# Designing a nanobody against a CENP-V/GFA domain protein

The target is a CENP-V/GFA domain-containing protein, or possibly one domain of it.

Target sequence: MLEMSHVGSCLCNQVKFSVTNEINTVYHCHCSLCRKQTGTGANAATLVNKDKFEWLSGLELVRTYKKETGFTSSFCSQCGSPVPNLVGTTDFMWIPLGLLDKDIVVLKKLNFCIVSKSNWVNTVDADESYDELPTLNELNILFD

Starting nanobody: EVQLVESGGGLVQAGGSLRLSCVASGITISGRPIAWYRQPPGNERDWVATIGRGHEYYADSVKGRFTVSRDNAKNTLYLQMNSLEPEDTATYYCWDVILMIWGQGTLVTVSS

Predicted complex (target, then binder):
Amino acid sequence: MLEMSHVGSCLCNQVKFSVTNEINTVYHCHCSLCRKQTGTGANAATLVNKDKFEWLSGLELVRTYKKETGFTSSFCSQCGSPVPNLVGTTDFMWIPLGLLDKDIVVLKKLNFCIVSKSNWVNTVDADESYDELPTLNELNILFD
Amino acid sequence: EVQLVESGGGLVQAGGSLRLSCVASGITISGRPIAWYRQPPGNERDWVATIGRGHEYYADSVKGRFTVSRDNAKNTLYLQMNSLEPEDTATYYCWDVILMIWGQGTLVTVSS
């Protein structure tokens, strides 16, 4: 029957997690905080309801940096990989796509914060683009 | 207070089987992510398996040979180990993923 579980891991393979939902909508966020968190031109990720997320191992290695503004960045203290974290006060877990062990079937691609895109980042073909972050109501529609 | 107590370790010949138990007290294990880890002599602790809310997950090195399960009525986690090899020699620990609590460990020695 249909497999609904996706497993991800950090660079050193010690922090592991699962998402028990299909991952079909992905986004690239170009805001400066996402660029600094990831060290890349955009944060390539998805959002899943926290009820579909489980830590499997290595949670003792996870450290969280939190800015006064509420932005959080969780990472593996052994290898530095950004790892999932709860998005503010929402029910969404942020899932960095590069940590997933297997490829996913992408049905919808989004751009967030395109007004902050770096000039050296190639244009990303997307189904919808937002000048800034979507509102919580928009996120609920986009990610179930 | 929350405690995890492992048992069932011992000496077993290569190719044999062994079942480890992890009895929890002070917490109900139903629906919680609980993991097995092992520490080979002189080495770092390695993840073995985790049982979550309806799925079991295994390290590649044990997949197909080890099975994790839980008995909610006994508040006990099990690790069934089949086709054991000398490389499986280690102290085995159960670990509550969220509370970050270790048990005391149980030693498994696999002789050739």
């Amino acid at each position: 029957m249909l497999e609904m579980s996706h497993v991800g891991s950090c660079l050193c393979n010690q922090v592991k997690f699962s998402v028990t939902n299909e991952i079909n909508t992905v986004y690239h966020c170009h805001c400066s905080l996402c660029r600094k968190q990831t060290g890349t031109g955009a944060n390539a990720a998805t959002l899943v309801n926290k009820d579909k997320f489980e830590w499997l191992s290595g949670l003792e290695l996870v450290r969280t940096y939190k800015k006064e503004t509420g932005f959080t960045s969780s990472f593996c203290s052994q290898c530095g990989s950004p790892v999932p974290n709860l998005v503010g006060t929402t029910d969404f877990m942020w899932i960095p796509l590069g940590l997933l062990d297997k490829d996913i079937v992408v049905l919808k691609k989004l751009n967030f914060c395109i007004v902050s895109k770096s000039n050296w980042v190639n244009t990303v073909d997307a189904d919808e683009s937002y000048d800034e972050l979507p509102t919580l109501n928009e996120l609920n529609i986009l990610f179930d | 207070e929350v405690q995890l107590v492992e048992s069932g370790g011992g000496l077993v010949q290569a190719g044999g089987s062994l079942r480890l138990s992890c009895v929890a007290s002070g917490i109900t294990i139903s629906g919680r992510p609980i993991a097995w880890y092992r520490q080979p002599p002189g080495n770092e602790r390695d993840w073995v398996a985790t049982i979550g809310r309806g799925h079991e997950y295994y390290a590649d090195s044990v997949k197909g040979r080890f099975t994790v399960s839980r008995d909610n009525a006994k508040n006990t986690l099990y690790l069934q180990m089949n086709s054991l090899e000398p490389e499986d020699t280690a102290t085995y620990y159960c670990w509550d993923v969220i509370l970050m609590i270790w048990g005391q460990g149980t030693l498994v020695t696999v002789s050739s």

The site includes the target's strand residues Val7, Lys16, Ser18 and Glu54 to Ser57, loop residues such as Glu3, Ser5, Thr20 and Asp51, and helical Leu59 and Glu60. Numbering is sequential along each chain and follows no antibody scheme.

All structures and binding outcomes here are computed predictions, and none is measured in an assay. Every mutation is in the nanobody, and each mutant is compared with the parent sequence, the best design up to that point.

## CDR2 and the target's strands

Glycine 52 only grazes the target's Glu54. What happens on changing glycine 52 to asparagine?

Result: The mutation is expected to hurt, and the mutant has no reliable placement on the target. This spot may lack room for a side chain, or need glycine's backbone flexibility.

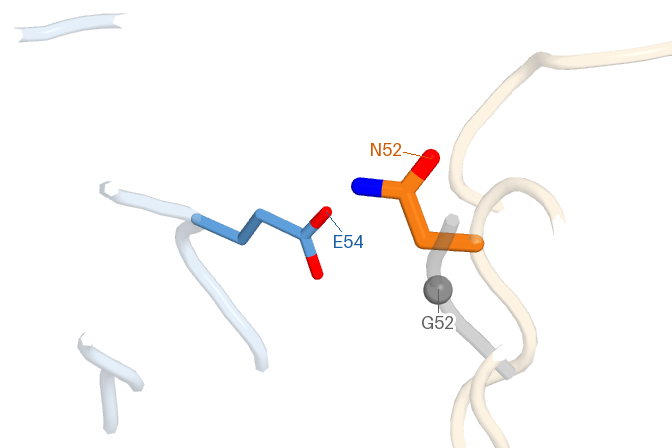
Glycine 52 to asparagine near target Glu54, with the old side chain gray, the new one orange and target residues blue. The close-ups each come from a single predicted structure, whose polar contacts are dashed; the text follows the consensus of the predictions, so the two can differ.

Arginine 53 hydrogen-bonds to the target's backbone at Asp51 and Phe53. It also meets target Glu54 through packing, a salt bridge and a backbone hydrogen bond. How does arginine 53 to glutamine fare?

Result: It is predicted to be deleterious, and the binding mode becomes uncertain. Losing a positive charge beside two acidic residues is a plausible cause.

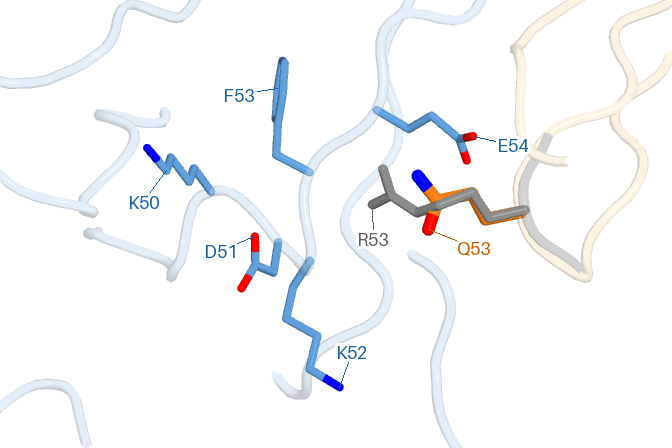
Arginine 53 to glutamine, with target Asp51, Phe53 and Glu54.

Tyrosine 57 hydrogen-bonds to target Ser5 and Ser18 and lies against Val7, Ser18 and Leu56. In CDR3, valine 97 rests on target Trp55. What follows from tyrosine 57 to glutamate plus valine 97 to isoleucine?

Result: The mutant ranks lower, with no dependable docking. A carboxylate probably suits Val7 and Leu56 poorly, though either mutation could be responsible.

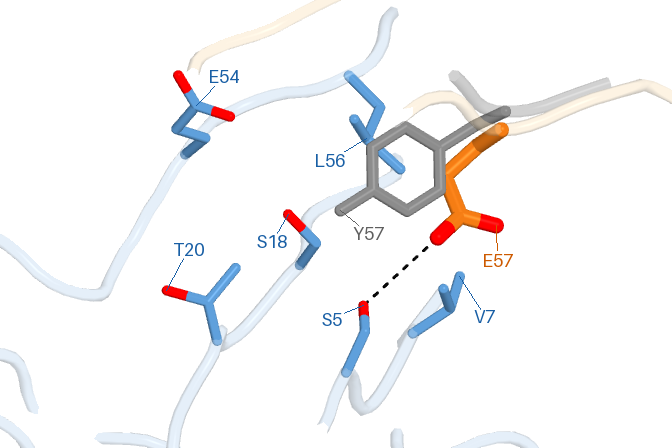
Tyrosine 57 to glutamate, with target Ser5, Val7, Ser18 and Leu56.

Threonine 50 presses against target Leu56 and hydrogen-bonds to its backbone, while Tyr57 also covers that leucine. What do threonine 50 to glutamate and tyrosine 57 to asparagine do together?

Result: The pair is predicted to be harmful, and no clear complex emerges. Both put more polar groups around a hydrophobic residue, which may explain the loss.

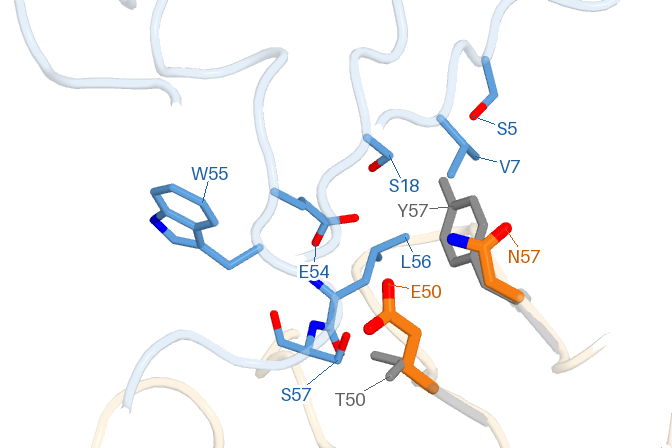
Tyrosine 57 to asparagine and threonine 50 to glutamate, overlaid on the parent's pose near target Val7, Ser18 and Leu56.

## The helix and loops flanking the strands

Methionine 100, in CDR3, lies against target Leu59 and Glu60. What is the effect of methionine 100 to isoleucine?

Result: The mutant is predicted to bind much more tightly and becomes the parent sequence. Ile100 touches only Glu60, so the contacts do not explain the gain. A stiffer, branched side chain may steady the loop.

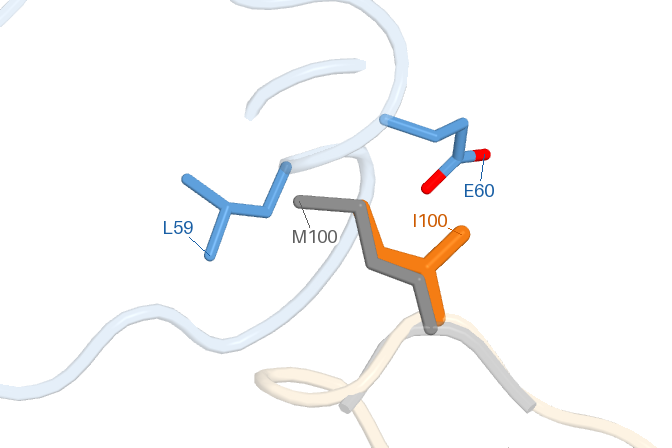
Methionine 100 to isoleucine, with target Leu59 and Glu60.

Histidine 55, in CDR2, sits against target Glu3 and Thr20. How does histidine 55 to phenylalanine compare?

Result: It ranks far lower and cannot be placed with confidence. In this parent, the loop may depend on histidine's smaller, polar ring.

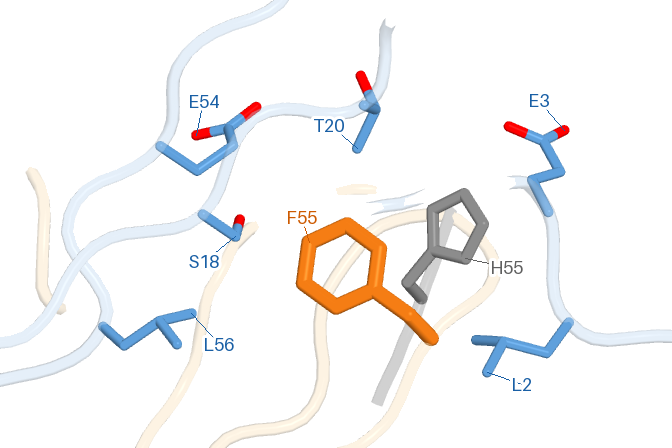
Histidine 55 to phenylalanine, with target Glu3, Ser18 and Thr20.

The nanobody's Thr50 holds target Leu56, its Arg53 engages Asp51, Phe53 and Glu54, and its Ile100 touches Glu60. What comes of threonine 50 to arginine, arginine 53 to tyrosine and isoleucine 100 to serine?

Result: The combination is expected to hurt badly, leaving the pose unresolved. Three contact points change at once, so none can be blamed alone.

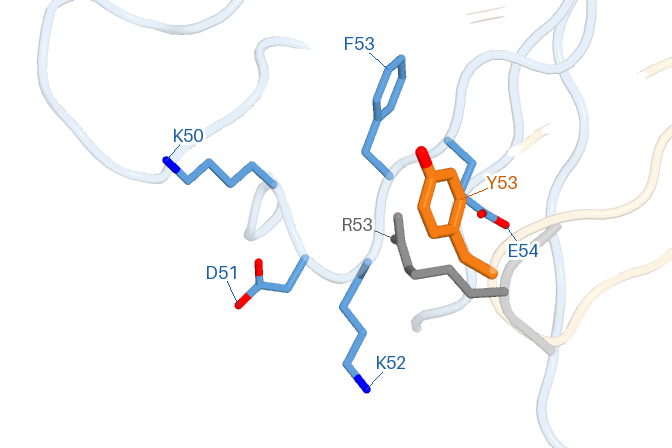
Arginine 53 to tyrosine, overlaid on the parent's pose beside target Asp51, Phe53 and Glu54.

## Nanobody positions 57 and 53

Tyrosine 57 still spans target Ser5, Val7, Ser18 and Leu56. What does tyrosine 57 to alanine do by itself?

Result: The mutant is predicted to bind more weakly. Ala57 just brushes Leu56, and the nanobody's His55 gains contact with target Ser18. That apparently cannot replace the ring's packing and the hydroxyl's hydrogen bonds.

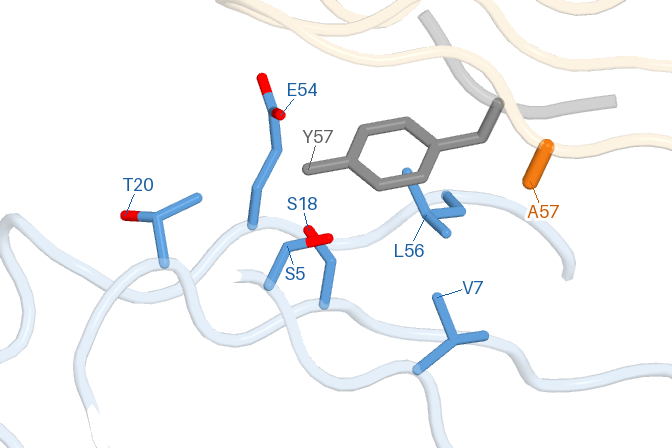
Tyrosine 57 to alanine, with target Ser5, Val7, Ser18 and Leu56.

Arginine 53 retains its hydrogen bonds along the target's backbone and its salt bridge to Glu54. What about arginine 53 to lysine?

Result: The mutation is predicted to be neutral, and the parent stays. Lys53 keeps only the backbone hydrogen bond to Glu54. Given the glutamine result, positive charge seems to matter more than arginine's particular bonds.

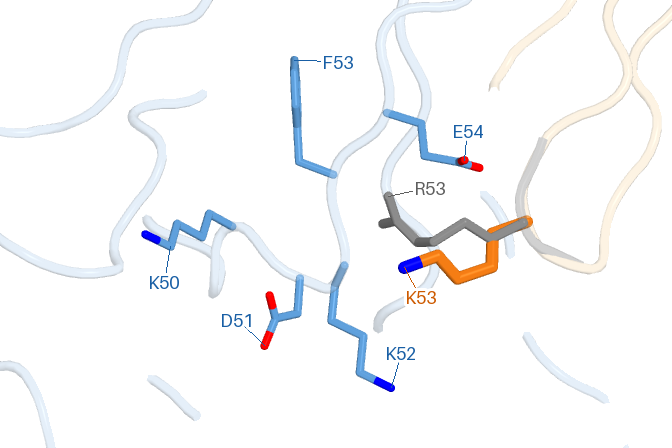
Arginine 53 to lysine, with target Asp51, Phe53 and Glu54.

Besides the contacts of Arg53 and Tyr57, the nanobody's Ile98 lightly touches target Trp55 and Leu59. How do arginine 53 to lysine, tyrosine 57 to valine and isoleucine 98 to serine fare together?

Result: They are predicted to be strongly deleterious, with no trustworthy pose. Lysine is tolerated alone, so suspicion falls on the lost ring at 57, the lost hydrophobic bulk at 98, or both.

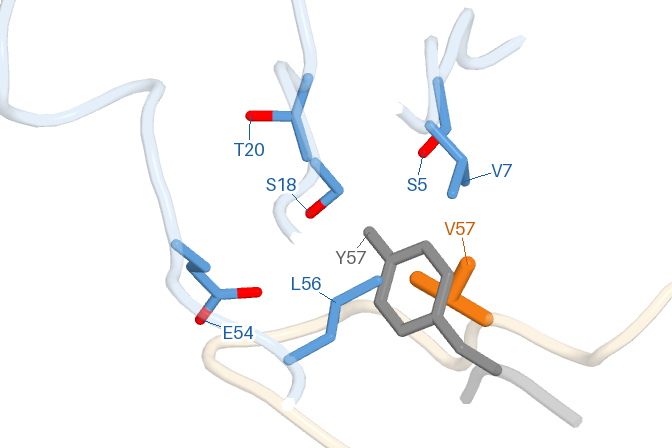
Tyrosine 57 to valine, with target Val7, Ser18 and Leu56.

## The CDR loops across the site

The nanobody's Thr50 bonds to the backbone of target Leu56, its Trp95 grazes Glu60, and its Val97 lies on Trp55 and Leu56. What follows from threonine 50 to valine, tryptophan 95 to histidine and valine 97 to leucine?

Result: The mutant ranks far lower, and its placement is uncertain. Valine lacks threonine's hydrogen-bonding hydroxyl and leucine may crowd Trp55, but neither idea is tested separately.

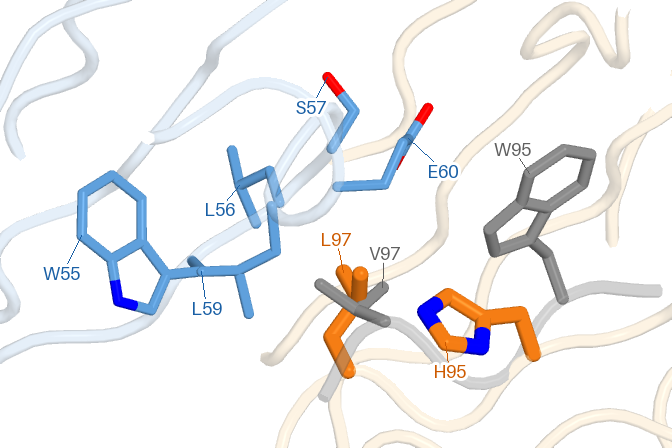
Valine 97 to leucine and tryptophan 95 to histidine, with target Trp55, Leu56 and Glu60.

Threonine 28, in CDR1, makes no lasting contact, whereas His55 meets target Glu3 and Thr20. What happens with threonine 28 to serine plus histidine 55 to phenylalanine?

Result: The pair is predicted to be very harmful, with no settled binding mode. This resembles Phe55 alone in the same parent, so Ser28 offers no evident rescue.

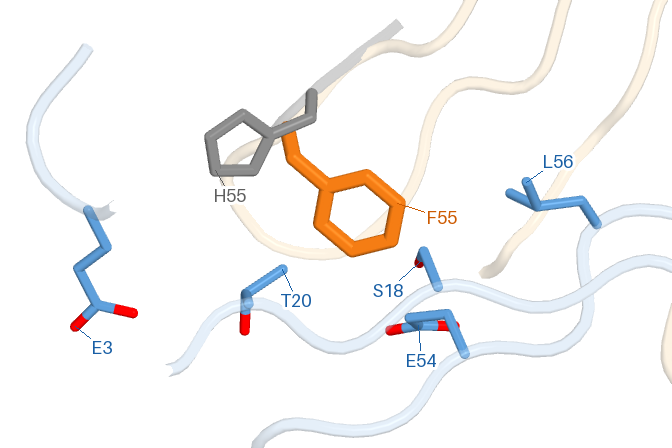
Histidine 55 to phenylalanine, with target Glu3, Thr20 and Leu56.

Tryptophan 95 makes only glancing contact with target Glu60. How does tryptophan 95 to arginine rank?

Result: It ranks lower, even though Arg95 forms a salt bridge with Glu60. The contacts do not account for this, although an exposed ion pair often gains little because both partners must shed water.

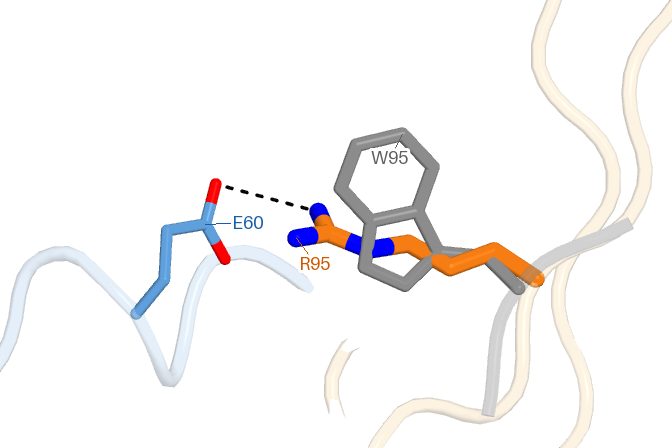
Tryptophan 95 to arginine, with target Glu60.

The nanobody's Arg53 engages target Asp51, Phe53 and Glu54, its Gly54 has no steady partner, and its Ile98 skims Trp55 and Leu59. What is the effect of arginine 53 to lysine, glycine 54 to valine and isoleucine 98 to leucine?

Result: The set is expected to help, and all three mutations enter the parent sequence. Lys53 keeps the backbone hydrogen bond to Glu54, Val54 has no steady contact, and Leu98 skims the same residues as before. The nanobody's His55 leaves target Thr20 and hydrogen-bonds to the backbone of Glu3. CDR2 may have shifted, but no single mutation can take the credit.

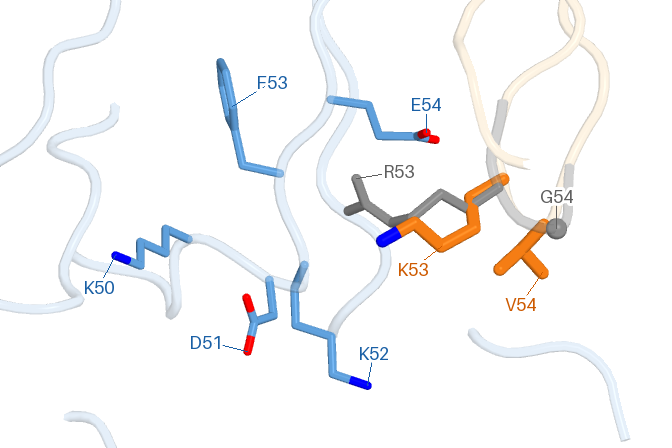
Arginine 53 to lysine and glycine 54 to valine, with target Asp51, Phe53 and Glu54.

## Nanobody positions 55 and 57 and their surroundings

Histidine 55 now bonds to the backbone of target Glu3, and Trp95 still grazes Glu60. What do histidine 55 to phenylalanine and tryptophan 95 to asparagine do here?

Result: They are predicted to be beneficial, and this mutant becomes the parent. Phe55 lies against target Glu3, Ser5 and Thr20. Asn95 has no stable contact, and the nanobody's Arg45 loses a salt bridge to Glu60. Since Phe55 fares poorly in the earlier parent, its value probably depends on context, whether the changes at 53, 54 and 98 or the accompanying Asn95.

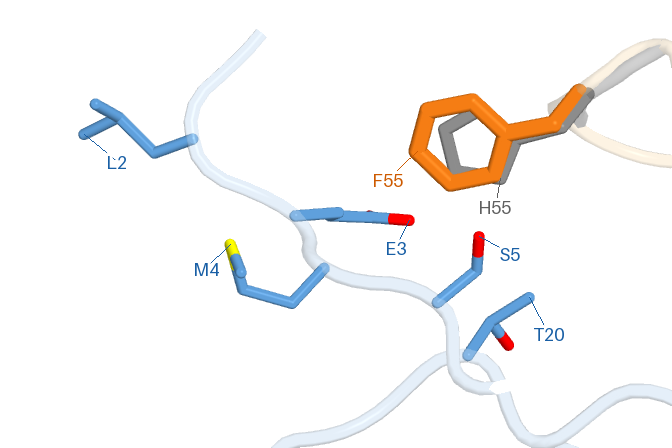
Histidine 55 to phenylalanine, with target Glu3, Ser5 and Thr20.

In this parent, Tyr57 covers target Val7, Ser18 and Leu56 and hydrogen-bonds to Ser18. What about tyrosine 57 to glutamine?

Result: The mutant is predicted to bind much more weakly. Gln57 hydrogen-bonds to Ser5 and still touches Val7 and Leu56, but Ser18 is lost, as is the contact of the nanobody's Phe55 with target Glu3. A flexible amide seems a poor substitute for a broad ring that may also support Phe55.

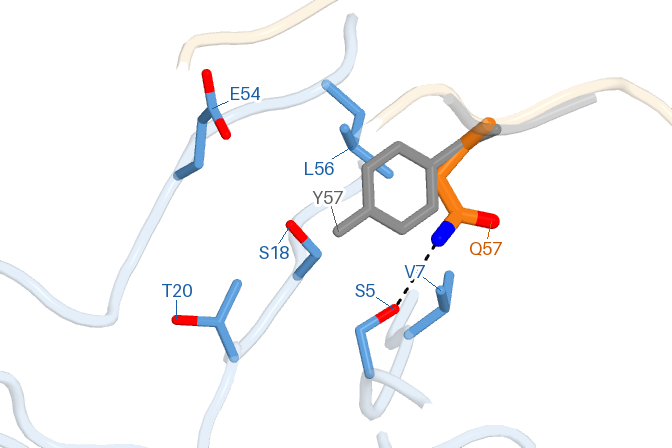
Tyrosine 57 to glutamine, with target Ser5, Val7, Ser18 and Leu56.

Proline 33, in CDR1, brushes target Trp55. The nanobody's Lys53 engages Asp51 and Glu54, and its Tyr57 covers Val7, Ser18 and Leu56. How do proline 33 to glutamate, lysine 53 to arginine and tyrosine 57 to asparagine fare?

Result: They are expected to hurt severely, and no convincing complex forms. Arginine serves in earlier parents, so removing the tyrosine or placing a charge beside Trp55 is the likelier cause.

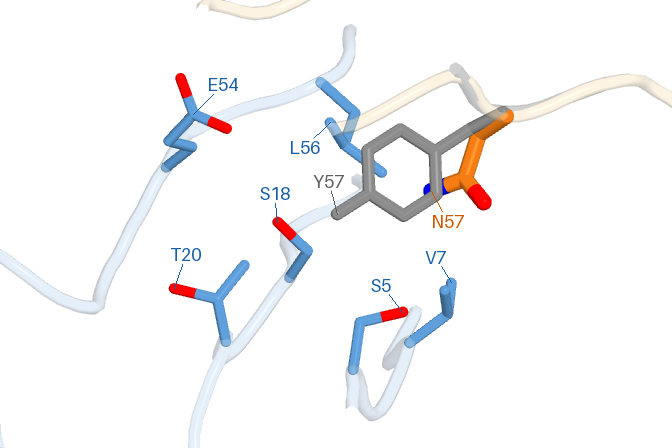
Tyrosine 57 to asparagine, overlaid on the parent's pose near target Val7, Ser18 and Leu56.

## The whole interface

The best design carries Lys53, Val54, Phe55, Asn95, Leu98 and Ile100. It ranks far higher than the starting nanobody, and its interface is predicted with confidence.

Final sequence: EVQLVESGGGLVQAGGSLRLSCVASGITISGRPIAWYRQPPGNERDWVATIGKVFEYYADSVKGRFTVSRDNAKNTLYLQMNSLEPEDTATYYCNDVLLIIWGQGTLVTVSS

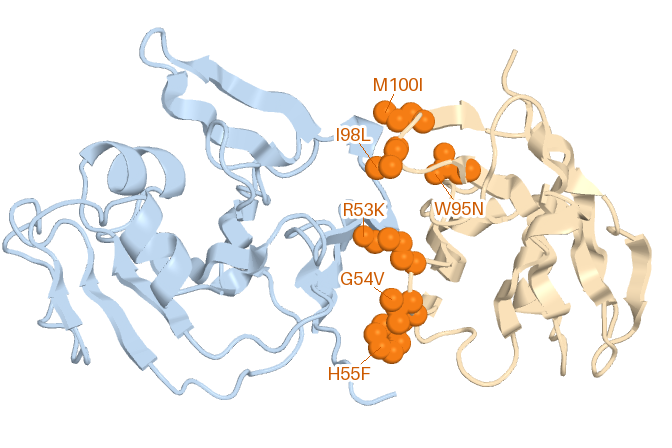
The final complex, with the target pale blue, the nanobody pale orange and side chains that differ from the start as orange spheres.

In CDR2, the predictions favor tyrosine at 57 over target Val7, Ser18 and Leu56, since every mutant replacing it ranks lower. They favor lysine or arginine at 53, near target Asp51 and Glu54, and glycine at 52. Threonine at 50 suits the backbone of target Leu56, though its replacements appear only in combinations. Phenylalanine at 55 is favored only alongside the later mutations.

In CDR3, they favor aliphatic side chains: Val97 and Leu98 against target Trp55, and Ile100, the clearest single gain, against Glu60. Framework Trp47, never varied, rests on target Lys16 and Ser57.

The predictions argue against small or polar replacements for Tyr57, uncharged residues at 53, and arginine at 95, despite its salt bridge to target Glu60.